The binder covers a largely helical surface of small ribosomal subunit protein uS7c from Cyanophora paradoxa, where nonpolar side chains lie among arginines and glutamates. It is a 68-residue minibinder, and at the start it meets this surface mainly through its third helix.

Target sequence: MSRRSTAKKRLILPDPIYNSRLVTLLINHMLKDGKKSIARSFIYEALKIIEEKKGSDPLEVLEQAVRNSTPLIEVKARRIGGSTYQVPMEVRVDRGITLALRVVNSFSLQRLGKTIAVKLANELIDAANETGNTIKKREEMHRMAEANKAFVHYRY

Starting binder: GAIAELEALVALLKTLKRKDSKLVKDTIAKINARIDYYEENGEDDEAYAYVVKARQEVNVVIMLDRYQ

Predicted complex (target, then binder):
């Protein structure tokens, strides 16, 4: 096969402990400069804390948290005829999941007191229960899109 | 009406866990059938928002399933 024009799929390998691509994504979005071994250790501790607190499969909690946190619609600035409009646009699903993970990690770090692992665990539990700052951010994005629905015809 | 049924299916989907995988797949199929109906028969501006949100909710579930 001589063609490389087939788009390279972004391979997300399952993590070695939970065998989950979503766990790998979570680890990847906690990295700032390639220190995966440090990020892995507190992510795995966070998942263990979730299992202890909820008595259930932490992957189900993580999946629910990401589902609840993924924005569906956002506003983007569009310049049309010399004017700038805030235009509601559908969020691409892969980007939406990335945004959800980044927002979870950001609000986890903003929590007070406890270890990073406990902060992340509590943020994920809150998001899975449709509460907390990550969910409030998604709701804010959706409210902004709704407030600008008059401009939906500019999305193309 | 038909919008209420679509909303009820999306609300059901949001409550389901992956251990309910057959019910998840059946609910997605019902949602997709309703979306196809609106896309084939035209949709008014009010229905557009519900169809977009339903499609995106389904797409998120499908994408997360692939990450298993």
């Amino acid at each position: 096969m001589s063609r490389r024009s087939t788009a390279k799929k972004r391979l997300i390998l399952p993590d070695p402990i939970y065998n989950s691509r979503l766990v790998t994504l979570l680890i990847n979005h906690m990295l700032k400069d390639g220190k995966k071994s440090i990020a892995r250790s507190f992510i795995y501790e966070a998942l263990k804390i979730i299992e202890e607190k909820k008595g259930s499969d932490p992957l189900e909690v993580l999946e629910q948290a990401v589902r609840n946190s993924t924005p569906l619609i956002e506003v983007k600035a569009r310049r049309i005829g010399g004017s700038t409009y805030q235009v509601p646009m559908e969020v691409r699903v892969d980007r939406g999941i990335t945004l959800a993970l980044r927002v979870v990690n950001s609000f986890s770090l903003q929590r007070l007191g406890k270890t990073i692992a406990v902060k992340l665990a509590n943020e994920l539990i809150d998001a899975a229960n449709e509460t907390g700052n990550t969910i409030k951010k998604r709701e804010e994005m959706h409210r902004m899109a709704e407030a600008n629905k008059a401009f939906v015809h500019y999305r193309y | 009406g038909a919008i209420a049924e679509l909303e009820a299916l999306v609300a059901l989907l949001k409550t389901l866990k992956r251990k309910d995988s057959k019910l998840v797949k059946d609910t997605i199929a019902k949602i997709n059938a309703r979306i196809d109906y609106y896309e084939e028969n035209g949709e008014d501006d009010e229905a557009y928002a519900y169809v977009v949100k339903a499609r995106q909710e389904v797409n998120v579930v499908i994408m997360l399933d692939r990450y298993q």

Every structure and outcome here comes from computation, and none has been confirmed by experiment. Each candidate is made from, and compared with, the baseline, meaning the best design so far.

## Candidate 1

Is Tyr67→Glu worth synthesizing for tighter binding? No, it is predicted to bind worse. Binder Tyr67, at the end of helix 3, rests against target Ile12, Arg21, Leu22, Leu25 and Ile97. Glutamate probably cannot replace a ring in this largely nonpolar niche, though the variant has no reliable pose to inspect.

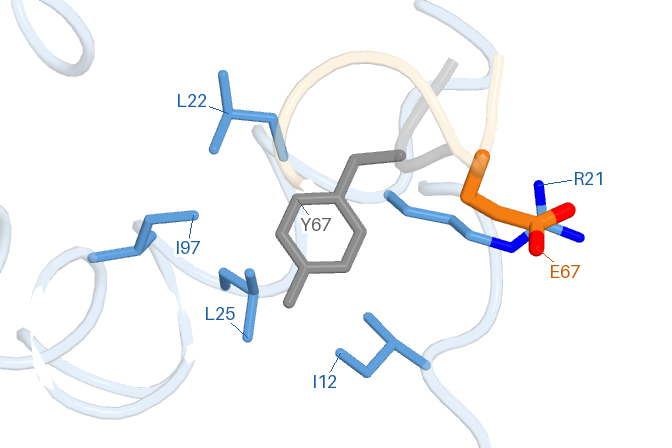
Tyr67→Glu overlaid on the baseline pose, with the old side chain gray, the new one orange, and target Ile12, Arg21, Leu22, Leu25 and Ile97 blue. Throughout, dashed lines are the polar contacts of just the one model drawn; the text follows the consensus of the predictions, so the two can differ.

## Candidate 2

Is Leu13→Tyr/Leu64→Gln predicted to improve on the baseline? No, it is a large step backward. Binder Leu13, in helix 1, hydrogen-bonds through its backbone to target Arg67, while Leu64, in helix 3, touches target Leu22, Glu63 and Arg67. The variant cannot be placed with confidence. Making position 64 polar is a plausible cause, but neither mutation is isolated.

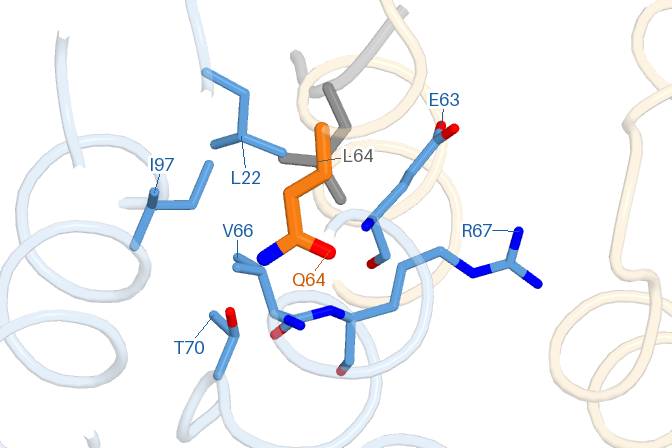
Leu64→Gln overlaid on the baseline pose, near target Leu22, Glu63 and Arg67.

## Candidate 3

Is Leu13→Lys a gain, a loss or neutral for binding? It is a predicted loss. In place of the backbone hydrogen bond, a positive charge now sits close to target Arg67, suggesting repulsion. The salt bridge from binder Glu57 to target Arg138 also disappears.

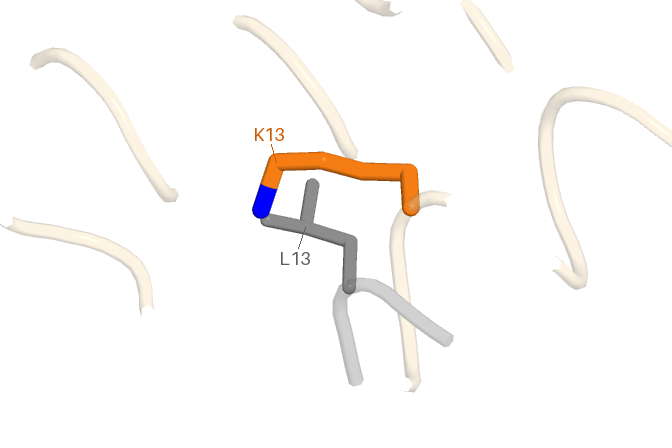
Leu13→Lys, with no target residue near enough to draw.

## Candidate 4

Does Lys14→Tyr/Gln68→Asp hold the target more firmly than the baseline does? No, far less firmly in the prediction. Binder Lys14, in helix 1, only grazes target Gln64, Arg67 and Glu130, and the terminal Gln68 is similarly peripheral. No dependable pose emerges, and such light contacts do not explain so large a drop.

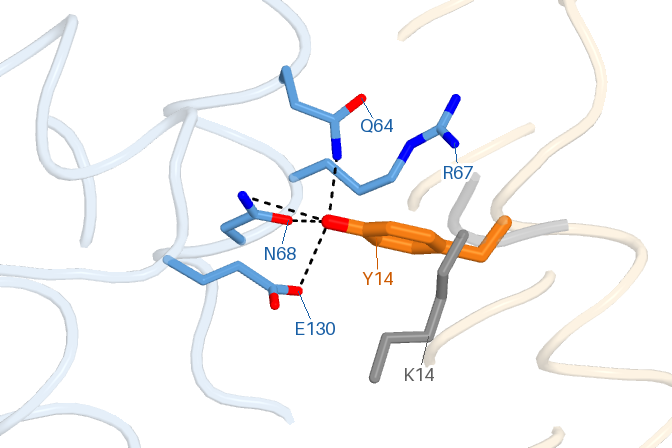
Lys14→Tyr beside target Gln64, Arg67, Asn68 and Glu130.

## Candidate 5

Would Val60→Trp be worth making? No, weaker binding is expected. Binder Val60, in helix 3, fits among target Arg67, Thr70 and Val93. Tryptophan is probably too bulky for that space, and the variant finds no convincing pose.

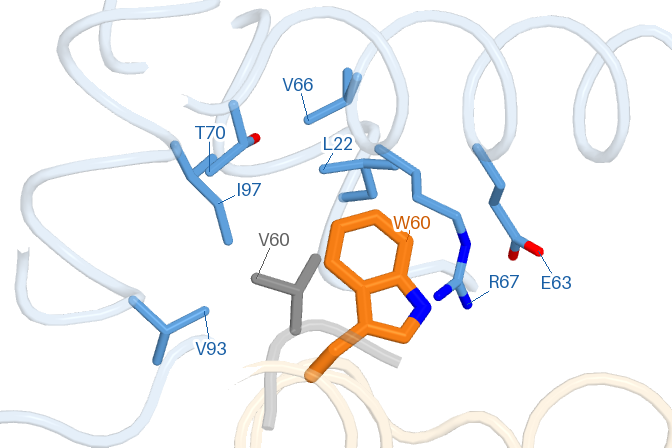
Val60→Trp among target residues including Arg67, Thr70 and Val93.

## Candidate 6

Does the prediction rate Lys22→Pro/Met63→Gln above the baseline? Yes, it is an improvement, and both mutations are carried forward. Binder position 22, in helix 2, has no consistent target contact before or after. In helix 3, Gln63 lies against target Val93 and Ile97 as methionine did. Elsewhere, binder Tyr48 gains contact with target Ile73, and binder Gln56 with target Glu90. Proline may stiffen the start of its helix, but neither mutation can be credited separately.

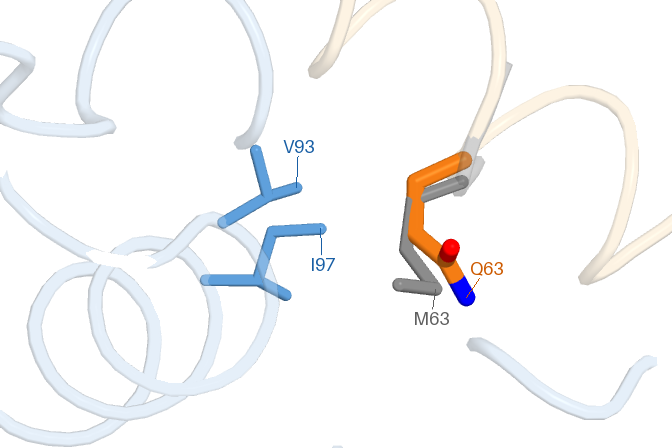
Met63→Gln beside target Val93 and Ile97.

## Candidate 7

Should Val52→Lys be called a gain, a loss or neutral? It is a computed loss. Binder Val52, in helix 3, touches target Ile73 and Glu90. Lysine forms a salt bridge with Glu90 but leaves Ile73 and approaches the target's positive Arg155, while binder Tyr48 loses its packing. These costs apparently outweigh the new charge pair.

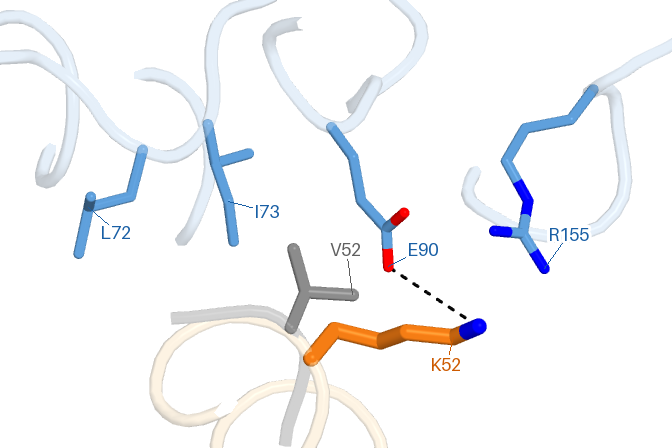
Val52→Lys with target Leu72, Ile73, Glu90 and Arg155.

## Candidate 8

Is the target bound more firmly with Val60→Ala? No, the modelled grip is weaker. Alanine hardly reaches target Thr70 and Val93, which suggests it underfills valine's space. The binder also shifts, bringing its Pro22 and Leu23 onto the target while its Leu13 and Tyr48 lose contacts.

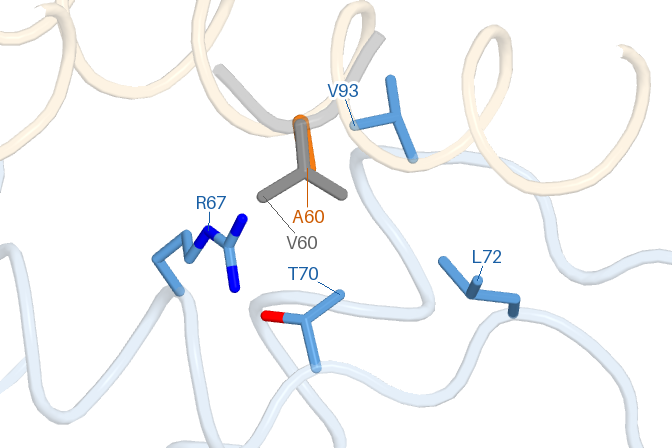
Val60→Ala with target Arg67, Thr70, Leu72 and Val93.

## Candidate 9

If tighter binding is the goal, does Leu64→Asp merit synthesis? No, it is predicted to bind far worse. Binder Leu64 nestles against target Leu22 and Arg67, and with aspartate no trustworthy pose remains. Despite the nearby arginine, the site seems to need nonpolar bulk more than an opposite charge.

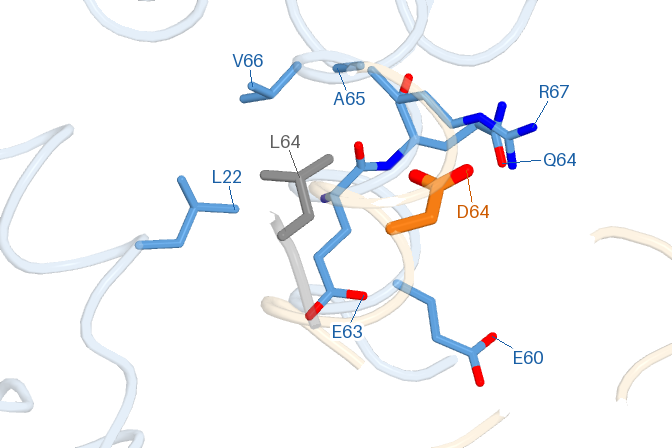
Leu64→Asp overlaid on the baseline pose, near target Leu22, Glu63 and Arg67.

## Candidate 10

Is Leu64→Asn a predicted improvement? No, it is a major setback, again without a reliable pose. Asparagine is uncharged, so charge alone cannot account for the results here. The likelier common cause is losing leucine's hydrophobic contact with target Leu22 and Arg67.

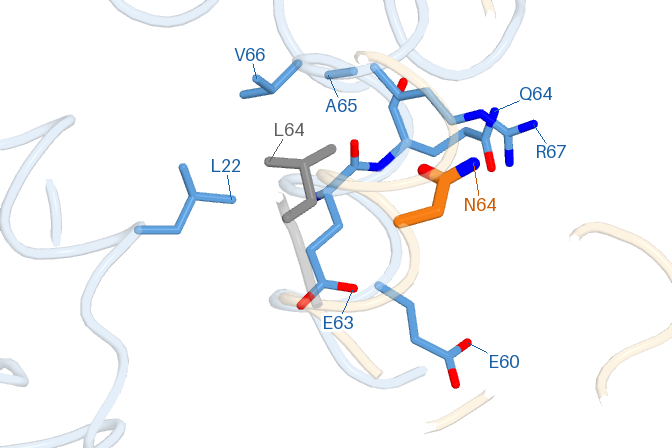
Leu64→Asn overlaid on the baseline pose, near target Leu22, Glu63 and Arg67.

## Candidate 11

Does Asp45→Gln/Asn59→Leu count as a gain, a loss or neutral? It is predicted to be neutral, so the baseline stays. Binder position 45, in a loop, trades contact with target Val152 for packing against target Ala150 and a hydrogen bond to its backbone. Binder Leu59, in helix 3, touches target Val93 as asparagine did. The pose shifts, and the contacts gained and lost may simply cancel.

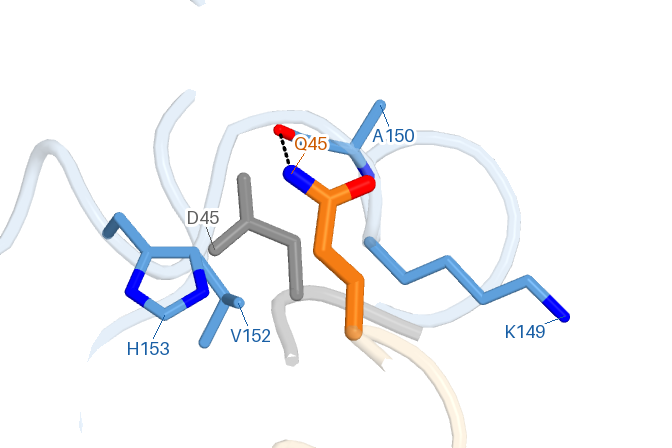
Asp45→Gln with target Lys149, Ala150, Val152 and His153.

## Candidate 12

Does Gln56→Val/Val61→Tyr give a firmer hold? No, the predicted hold is much weaker. Both sites lie in binder helix 3. Val56 still touches target Leu72 and Glu90 but lacks glutamine's hydrogen bond to the backbone of target Val91. Tyr61 keeps contact with target Arg67 and adds a hydrogen bond to it, yet the pose shifts. Either the lost bond or the added bulk could be responsible.

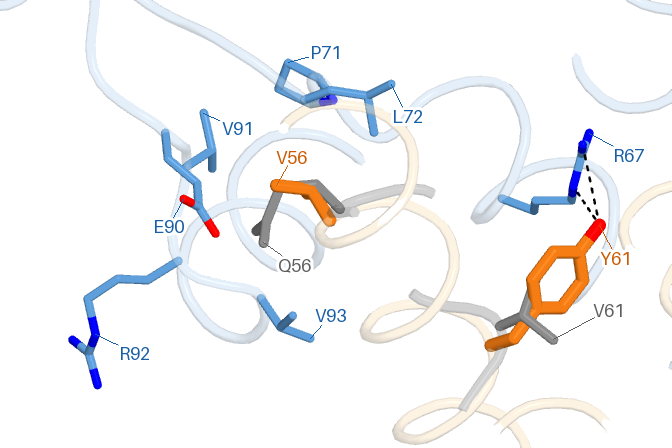
Gln56→Val/Val61→Tyr with target residues including Arg67, Leu72, Glu90 and Val91.

## Candidate 13

Is Tyr48→Thr worth making for tighter binding? Probably not, as predicted binding looks unchanged, and it is not kept. Binder Tyr48, in helix 3, touches target Ile73, Val152 and Arg155, whereas threonine reaches only Val152. Binder Arg55 also loses its salt bridge to target Glu90, while binder Asp45 gains contact with target Ala150. The ring appears dispensable.

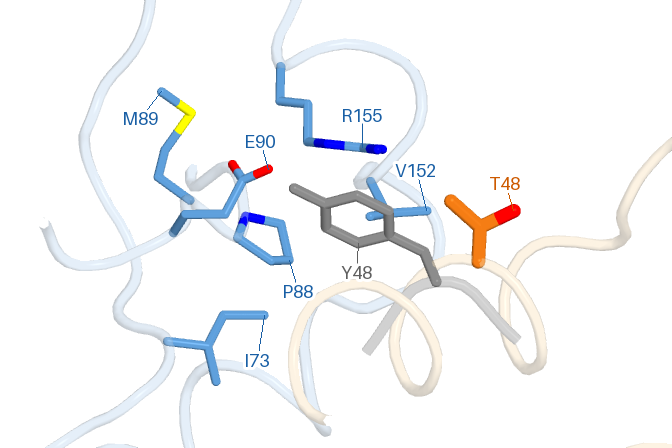
Tyr48→Thr with target residues including Ile73, Val152 and Arg155.

## Candidate 14

Is Asp36→Ala expected to improve on the baseline? Yes, and it becomes the new baseline. Binder position 36, in helix 2, has no steady target contact with either side chain, so the effect looks indirect, perhaps reflecting alanine's preference for helices. The pose shifts, setting binder Pro22 against target Glu60 and binder Leu23 against target Glu63 and Arg67, while binder Leu13 and Tyr48 lose contacts. Candidate 8 showed a similar exchange, so that alone does not guarantee a gain.

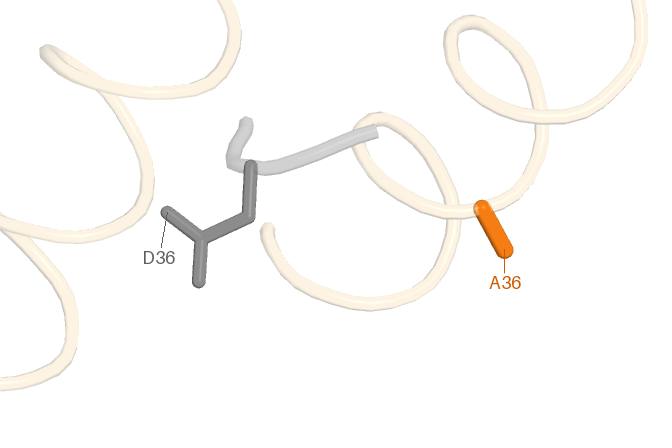
Asp36→Ala with the old binder overlaid on the new pose and no target residue near enough to draw.

## Candidate 15

On this baseline, is Val60→Ala a gain, a loss or neutral? It is a large predicted loss. Alanine again only brushes target Thr70 and Val93, and binder Gln56 moves its hydrogen bond from target Glu90 to the backbone of target Leu72. Valine's bulk seems to matter in both poses.

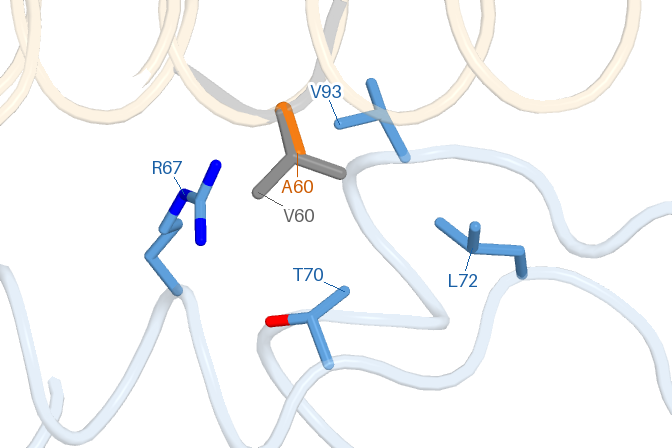
Val60→Ala beside target Arg67, Thr70, Leu72 and Val93.

## Candidate 16

Does Leu23→Glu/Val60→Phe leave the target more firmly bound? No, computed binding is far weaker, with no credible pose. Glutamate puts a negative charge where leucine met target Glu63, and phenylalanine may crowd target Thr70 and Val93. The two effects cannot be separated.

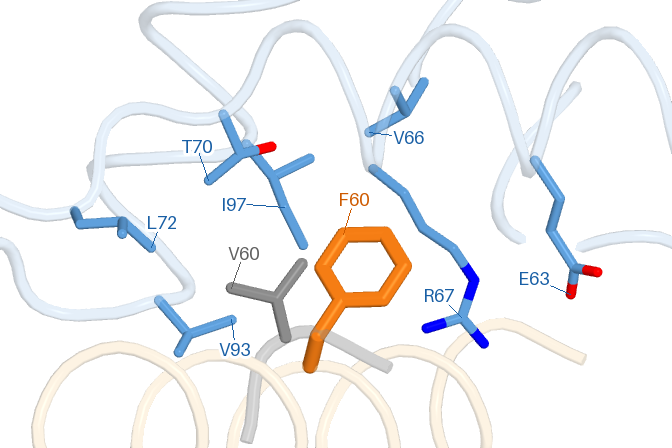
Val60→Phe among target residues including Arg67, Thr70 and Val93.

## Candidate 17

Would synthesizing Leu23→Arg be worthwhile? No, it is expected to bind much worse. Arginine keeps leucine's contacts with target Glu63 and Arg67 and adds salt bridges to target Glu60 and Glu63. However, binder Val60 loses contact with target Val93, and binder Gln56 changes hydrogen-bond partner. The salt bridges seem a poor exchange for that central packing.

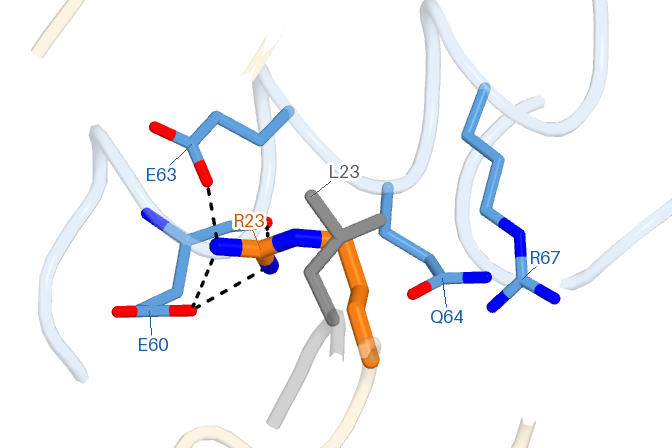
Leu23→Arg with target Glu60, Glu63, Gln64 and Arg67.

## Candidate 18

Is Asn59→Asp predicted to be an improvement? No, it is roughly equal and is not kept. Either side chain only skims target Val93, so this binder position is probably exposed enough to tolerate a charge.

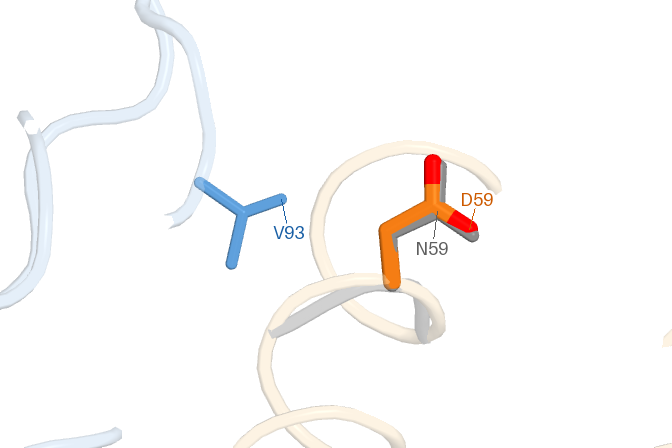
Asn59→Asp beside target Val93.

## The resulting design

The best design is candidate 14, which carries Lys22→Pro/Asp36→Ala/Met63→Gln and is predicted to bind far better than the start, with a confidently modelled interface.

Final binder: GAIAELEALVALLKTLKRKDSPLVKDTIAKINARIAYYEENGEDDEAYAYVVKARQEVNVVIQLDRYQ

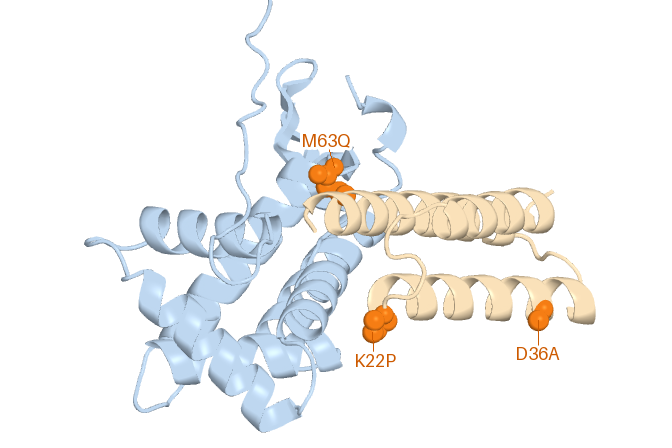
The final complex, with the target pale blue, the binder pale orange and the side chains that differ from the start as orange spheres.

The predictions favor a binder anchored by three side chains on helix 3: a valine-sized one at 60 against target Thr70 and Val93, a leucine-like one at 64 against target Leu22, Val66, Arg67 and Ile97, and tyrosine at 67 in the niche around target Leu22 and Leu25. Binder Gln56 and Gln63 add contacts alongside them, and in helix 2 leucine is favored over arginine at 23. Alanine at 36 helps without steadily touching the target, while Pro22 and Gln63 are supported only as a pair. Binder positions 45, 48 and 59 tolerate the mutations tried.

The predictions disfavor shrinking or greatly enlarging binder position 60, making 64 polar, putting glutamate at 67, and placing lysine near the target's arginines. New salt bridges do not appear to pay when they cost nonpolar packing.